The starting design is a 65-residue minibinder that lays a small beta sheet against its target, the Ragulator complex protein LAMTOR3 homolog from Neoptera.

Target sequence: MVDDLRKYLNHLLEKVNGLHCILITDRDGVPLVRAVTERAPPLALRPNFISTFGMATDQASKLGLGRNKTIISMYSSYQVVQMSKLPLVITFIGSDNCNTGHILSLESQIEPFLKDLEVVVADAP

Starting binder sequence: SLIRYMSEKYGRIEMEDDLDLTFLDYKVEKMGEYYVLVLKFENKKGEPRYMYVLLTEEEYRRLTQ

Predicted complex (target, then binder):
């Protein structure tokens, strides 16, 4: 199950030009599934960096918005797209010229795997 | 593109500077076909940092009444 998902995420990295990393984590940025290339920036893989995007989710919640939000962050050489699918978070890291719309389209391809993974997170000791 | 629009209007920062953020303000903006909540934060150095939340059209209309 996790190995199958990891292999699939690696496949997606090969198909999307400029995509360096797909992470599935809990809300605190603790990795559950990791697919990375050599181009992924090391700081972006740290849990406390990944969890910083929760600040945007918190502000959106204060405005009465739904829980499942997509958040984009811009860096000099990278874009980060994070999809809150609580209790899981999907994080995409791509080059600054990676097609954001293509990244957004990956949601539906990954979503079928998340239900099984949510059970693991909810039942973990 | 969306990324080009965001970076030209709001800029970019280095990842090392993107920690310890304080929320300042927000606004809502249409960026091409996307409806976006623009959140403004400030890092330790006092530099602005923006995060972008994609909205549905209904959420956009509700926030812009």
């Amino acid at each position: 199950m996790v190995d199958d998902l990891r292999k699939y995420l690696n496949h997606l990295l090969e198909k999307v030009n400029g995509l360096h990393c797909i992470l599935i984590t809990d809300r605190d940025g603790v990795p559950l599934v990791r697919a990375v290339t050599e181009r992924a920036p090391p700081l972006a893989l740290r849990p406390n960096f990944i969890s910083t995007f929760g600040m945007a989710t918190d502000q959106a919640s204060k405005l009465g918005l739904g829980r499942n939000k997509t958040i984009i962050s811009m860096y000099s050489s990278y874009q980060v797209v994070q999809m809150s699918k609580l209790p899981l978070v999907i994080t995409f890291i791509g080059s600054d010229n990676c097609n954001t719309g293509h990244i957004l389209s990956l949601e539906s391809q990954i979503e079928p795997f998340l239900k099984d993974l949510e059970v693991v997170v909810a039942d973990a000791p | 593109s969306l990324i080009r629009y965001m970076s030209e209007k709001y800029g970019r920062i280095e990842m090392e500077d993107d920690l310890d953020l304080t929320f300042l303000d927000y606004k809502v903006e249409k960026m091409g076909e996307y409806y976006v909540l623009v959140l403004k934060f400030e890092n330790k150095k006092g530099e602005p940092r923006y995060m972008y939340v994609l909205l549905t059209e209904e959420e956009y209309r509700r926030l812009t009444q």

The binder's third strand pairs with a target strand, through backbone hydrogen bonds from binder Y52 and L54 to target I72 and T70. Side chains of the sheet rest against the target helix that carries M55, Q59 and L63. The binder's first helix sits by target M74 and T100, the long loop after it runs past target Y75 and S76, and the second helix meets target L65. Every statement about binding here, like every structure, comes from computation and not from experiment. Each round makes a replacement in the best design so far, called the parent.

Problem: Binder M15 reaches from the long loop into a largely hydrophobic patch. What does M15L do?

Solution: Predicted binding is about the same, and the parent stays. Leucine keeps the contacts with target P41, F49, Y75 and Y78, and exchanges target A44 for L43. The patch apparently has no special need for methionine's sulfur or flexibility.

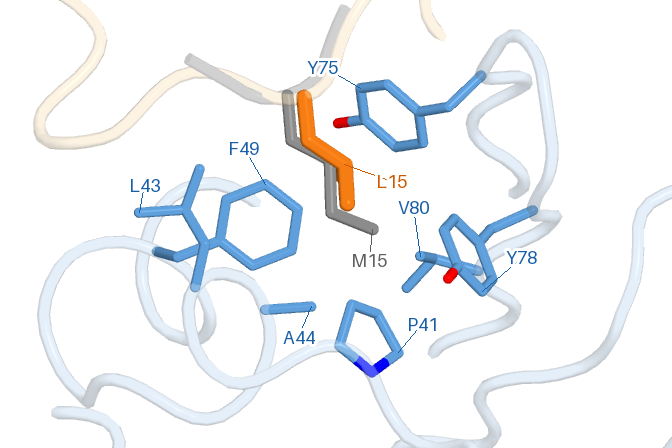
M15L among target P41, L43, A44, F49, Y75 and Y78, with the old side chain gray, the new one orange and target residues blue. In every panel, a dashed line is a polar contact in that particular model; the discussion ignores those that don't recur across predictions.

Problem: And M15I, which branches closer to the backbone?

Solution: This too is predicted to bind about as tightly as the parent, so M15 remains. Isoleucine touches the same target residues as leucine, while binder R12 loses its hydrogen bond to the backbone of target Y75. Several hydrophobic shapes of this size seem to serve.

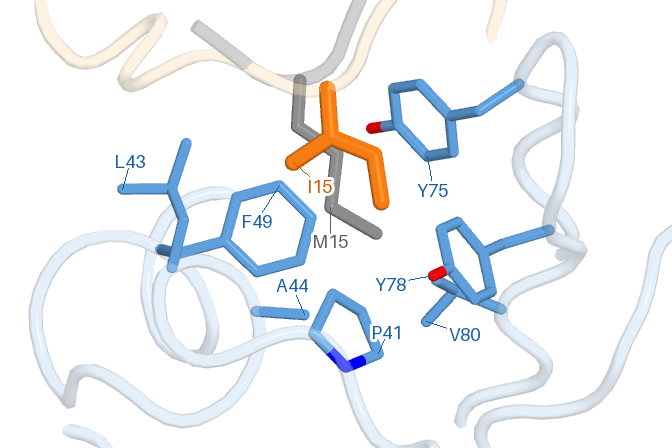
M15I beside target P41, L43, F49, Y75 and Y78.

Problem: Binder L55, just past the third strand, leans on target L65. What follows from L55W?

Solution: The variant is predicted to bind far more weakly and is dropped. It cannot be placed reliably on the target, so its contacts are unknown. One possibility is that the large indole ring does not fit where leucine sits.

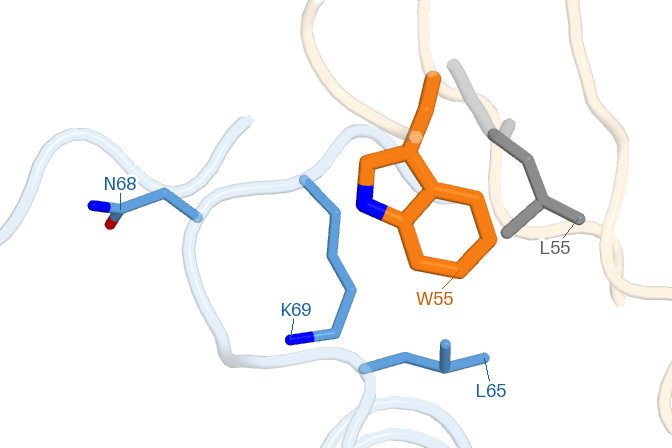
L55W near target L65, N68 and K69.

Problem: Binder L54 lies in the paired strand, against target T70, I72 and L104. How does L54Q fare?

Solution: It is predicted to bind more weakly, so leucine stays. The backbone still pairs with target T70 and adds a hydrogen bond to target K69, but the side-chain packing disappears, and binder Y34 loses touch with target L104. A polar amide is probably a poor cover for this mostly nonpolar surface.

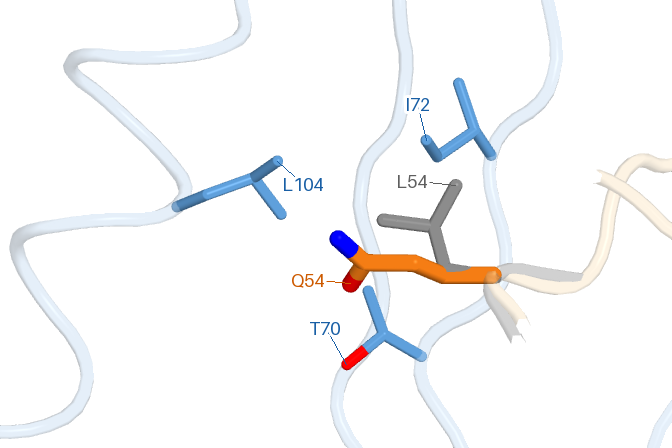
L54Q facing target T70, I72 and L104.

Problem: In the same strand, what is the effect of M51G?

Solution: Weaker binding is predicted, and the parent stands. Methionine lies against target F53 and A56, whereas glycine only grazes target T52 and I72. Removing the side chain likely leaves a hydrophobic gap, and glycine may also loosen the strand.

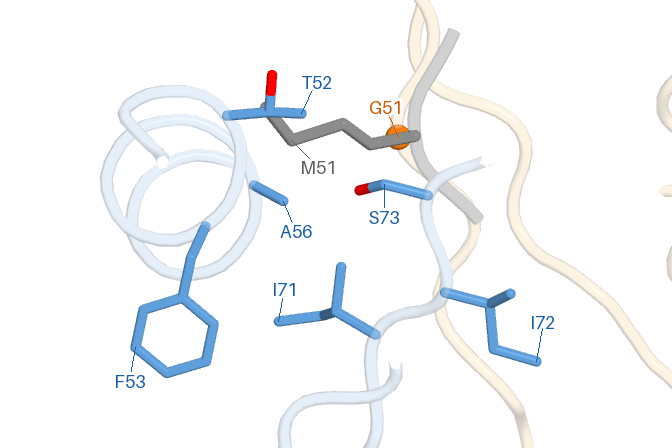
M51G with target T52, F53, A56 and I72.

Problem: Binder D18, in the long loop, has no lasting contact with the target. What happens with D18V?

Solution: Predicted binding hardly changes, and the replacement is not kept. Valine settles against target F49, T52 and Y75, but binder E14 loses its hydrogen bond to target S76. The gain and the loss may cancel.

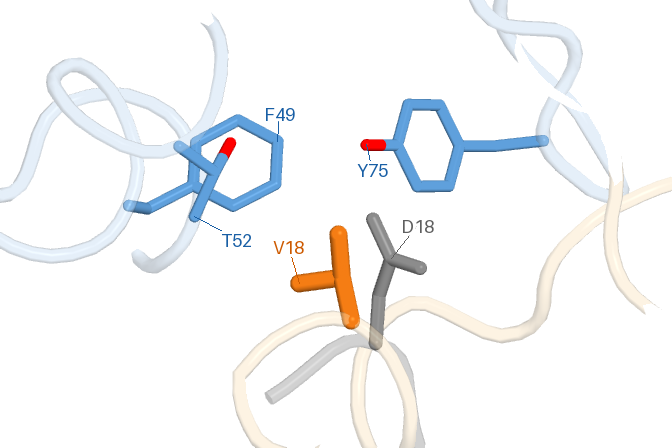
D18V near target F49, T52 and Y75.

Problem: Back at binder position 55, how does L55F compare with the parent?

Solution: It is predicted to bind more weakly and is set aside. Phenylalanine still touches target L65, but binder R12 loses its hydrogen bond to target Y75, and binder Y34 leaves target L104. Together with the tryptophan result, this suggests that an aromatic ring here disturbs how the binder sits.

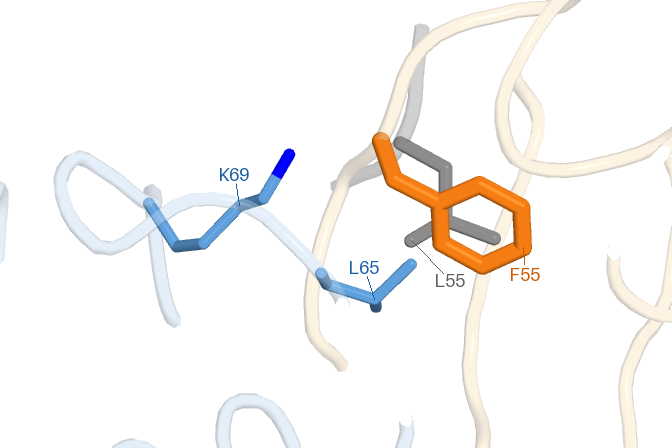
L55F beside target L65 and K69.

Problem: Binder L21, late in the long loop, rests on target M55. What does L21M bring?

Solution: This design is predicted to bind more tightly and becomes the parent. Old and new side chains both touch target M55, so the contacts alone do not explain the gain. The longer, more flexible methionine may fit the helix surface more closely.

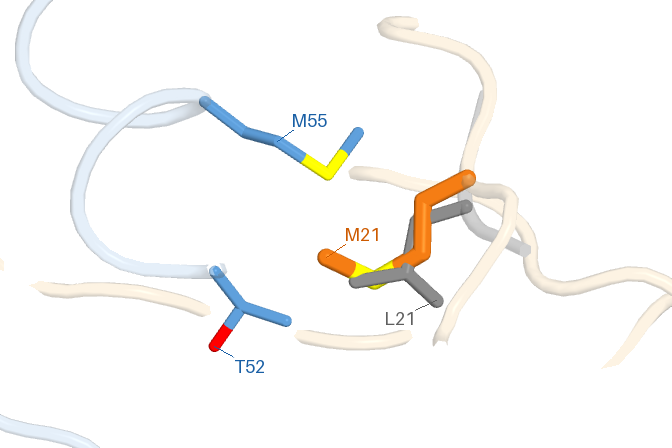
L21M next to target T52 and M55.

Problem: With M21 now in the binder, what does L54E do?

Solution: Binding is predicted to be far weaker, and L54 is retained. Like glutamine, glutamate makes backbone hydrogen bonds with target K69 and T70 but gives up the packing against target T70, I72 and L104. Holding a charge against this surface probably adds a cost in lost hydration.

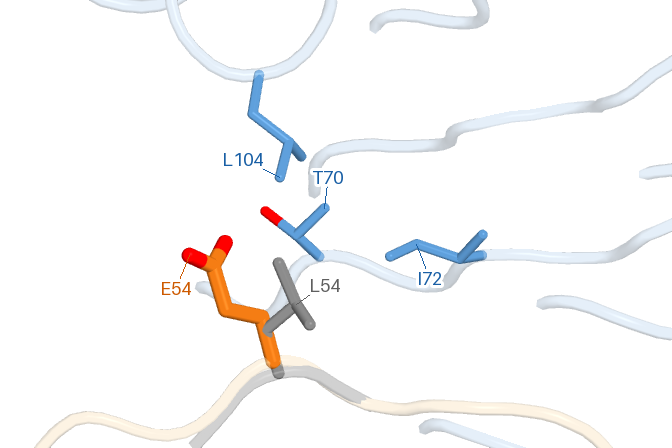
L54E opposite target T70, I72 and L104.

Problem: Binder E14, in the long loop, hydrogen-bonds to target S76. How does E14G turn out?

Solution: The variant is predicted to bind more weakly, so glutamate stays. Glycine loses that bond and merely brushes target Y75. The missing bond and a floppier loop could both contribute.

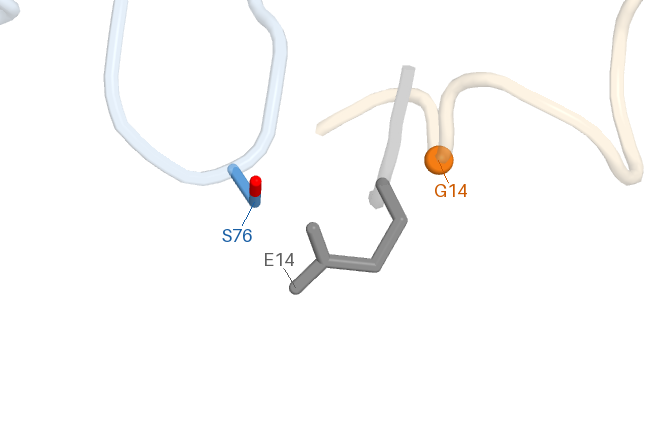
E14G alongside target S76.

Problem: What about a small side chain in the paired strand, with L54S?

Solution: It is predicted to bind far more weakly and is discarded. The backbone bonds to target K69 and T70 are present, but leucine's packing is gone. Binder I3, M6 and Y34 also lose contact with target Q79, I72 and L104, respectively. Glutamine, glutamate and serine all point to the same inference: strand pairing needs the support of a hydrophobic side chain here.

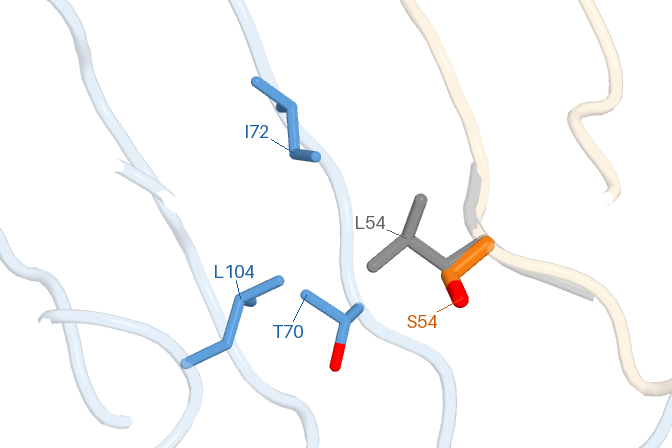
L54S with target T70, I72 and L104.

Problem: Binder I3, in the first helix, touches target M74, Q79 and T100. What comes of I3N?

Solution: The design is predicted to bind more tightly, and the parent now carries L21M+I3N. Asparagine gives up target Q79 but stays against M74 and T100. It adds hydrogen bonds to the target backbone at D96, C98 and T100, and to the T100 side chain, while binder L2 also comes to rest on target T100. An amide can both donate and accept hydrogen bonds, which likely suits the exposed backbone of this target loop.

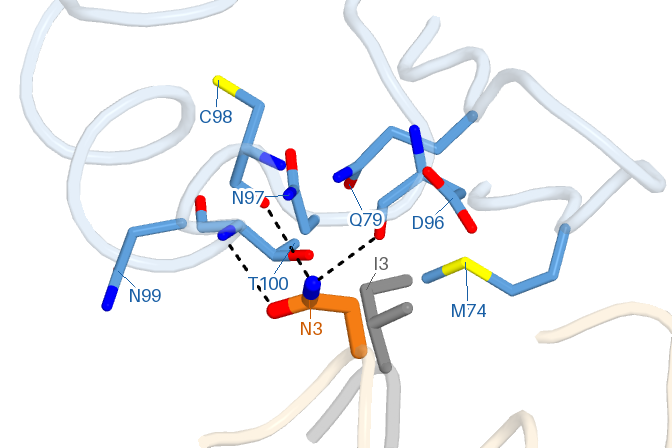
I3N among target M74, Q79, D96, C98 and T100.

Problem: In this parent, binder I13 in the long loop touches target Y75 and bonds backbone to backbone with target M74. What does I13A change?

Solution: Tighter binding is predicted, and I13A is carried forward. Alanine keeps both interactions and adds a backbone bond with target S76. Binder M15 gains contact with target P41 and A44, and binder L37 with target A60. The smaller side chain may let the loop lie closer along the target.

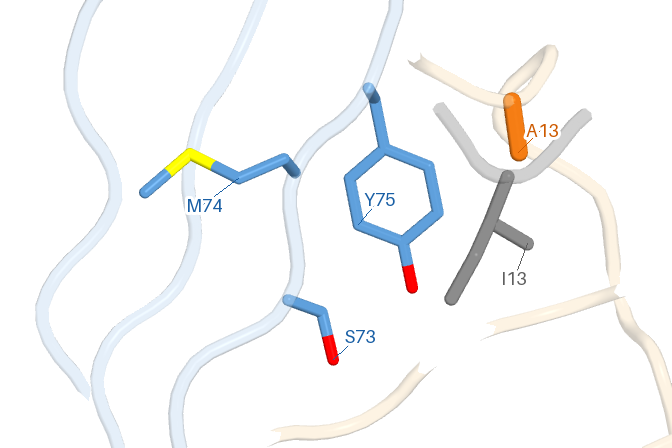
I13A beside target S73, M74 and Y75.

Problem: Binder F23, in the first strand, lies on target Q59. How does F23W do?

Solution: It is predicted to bind about as tightly as the parent, which stays. Tryptophan meets the same glutamine and finds no new partner, so its extra surface seems to go unused.

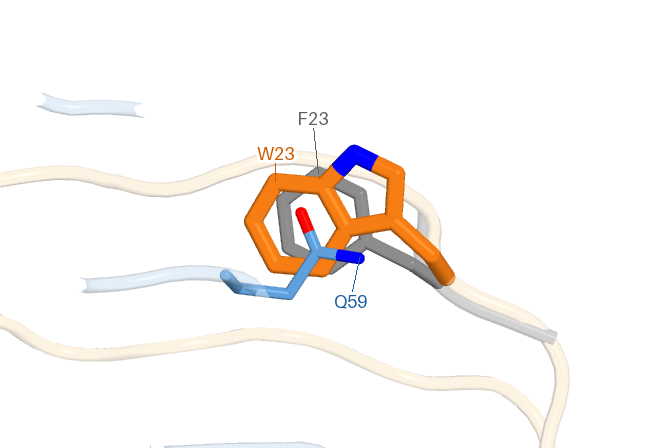
F23W against target Q59.

Problem: Binder G11 sits in the loop after the first helix, only just reaching target M74. What results from G11A?

Solution: This variant is predicted to bind more weakly, and glycine is kept. Alanine makes no stable contact of its own. Binder N3 loses its packing and hydrogen bond with target T100, and binder R12 leaves target D96. Glycine may permit a backbone turn that positions both helix and loop.

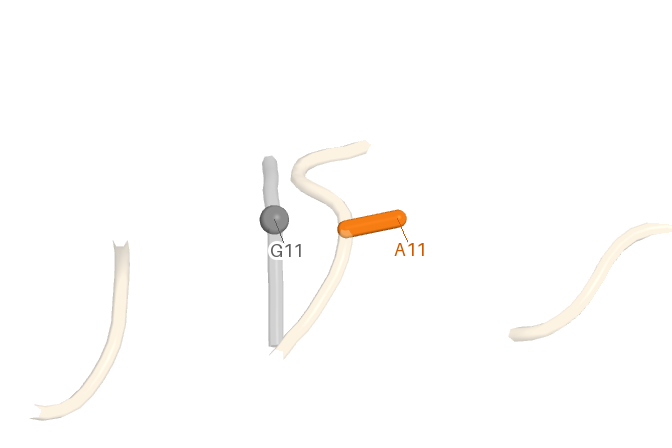
G11A, with no target residue near enough to be drawn.

Problem: Binder E59, in the second helix, touches target L65 and forms a salt bridge with target K69. What if E59R reverses the charge?

Solution: Predicted binding is essentially unchanged, and so the parent remains. The salt bridge goes, but arginine still lies against target L65 and hydrogen-bonds to its backbone. That bond may compensate, and the salt bridge appears to be replaceable.

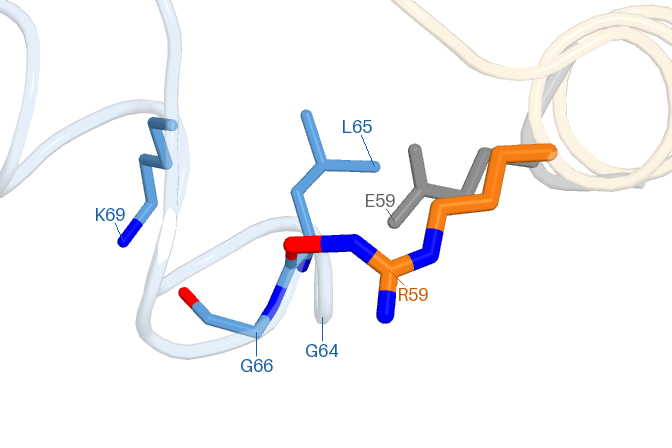
E59R near target G64, L65, G66 and K69.

Problem: Further along that helix, binder L63 also touches target L65. What does L63F do?

Solution: The variant is predicted to bind much like the parent and is not adopted. Phenylalanine keeps target L65 and also reaches the target's own L63, while binder D17 picks up target F49. Why these added contacts bring no clear benefit is not evident.

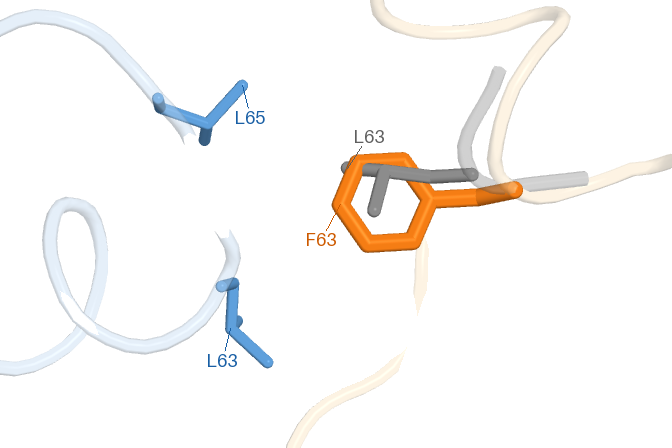
Binder L63F with target L63 and L65.

Problem: How does an aromatic ring fare in the same helix, with E59F?

Solution: It is predicted to bind more weakly, so E59 stays. Phenylalanine lies against target G64 and L65 but offers neither glutamate's salt bridge nor arginine's hydrogen bond, and binder L63 loses its contact with target L65. This position seems to prefer a flexible side chain with a polar tip.

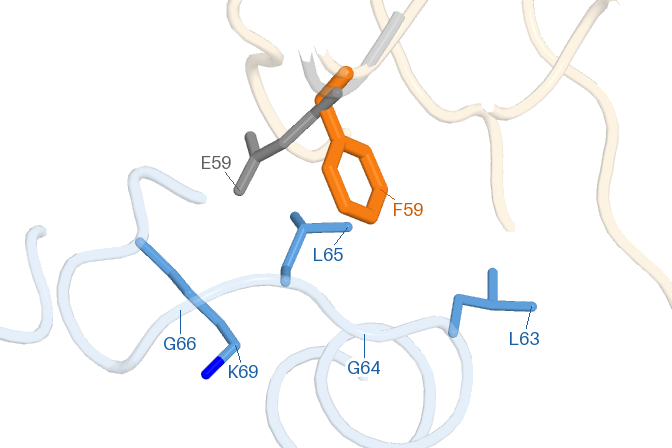
E59F beside target L63, G64, L65, G66 and K69.

The best design of the series carries I3N+I13A+L21M. It is predicted to bind far more tightly than the starting design, and its interface is modelled with confidence.

Final binder sequence: SLNRYMSEKYGRAEMEDDLDMTFLDYKVEKMGEYYVLVLKFENKKGEPRYMYVLLTEEEYRRLTQ

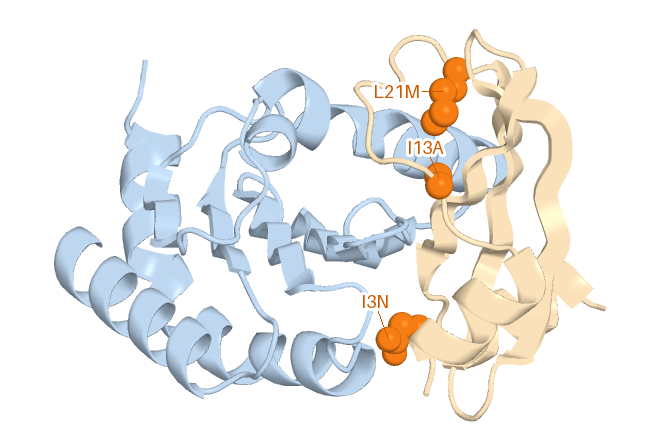
The whole final complex, with the target pale blue, the binder pale orange and the side chains that differ from the start as orange spheres.

What, then, does this target want from a binder? The predictions favor a strand paired with target T70 and I72 and backed by hydrophobic side chains: binder L54 against target T70, I72 and L104, and binder M51 against target F53 and A56. Nearby, they favor leucine over an aromatic ring at binder position 55, and methionine over leucine at binder position 21.

Along the target's loops, the predictions favor hydrogen bonds and a close fit. In the binder, that means asparagine at position 3, glycine at 11, alanine at 13 and glutamate at 14, with a medium-sized hydrophobic residue at 15 and a long polar one, glutamate or arginine, at 59.

They disfavor polar or charged residues at binder position 54, aromatic rings at 55 or 59, glycine at 14 or 51, and alanine at 11. Extra hydrophobic surface at binder positions 18, 23 and 63 is tolerated but brings no predicted gain.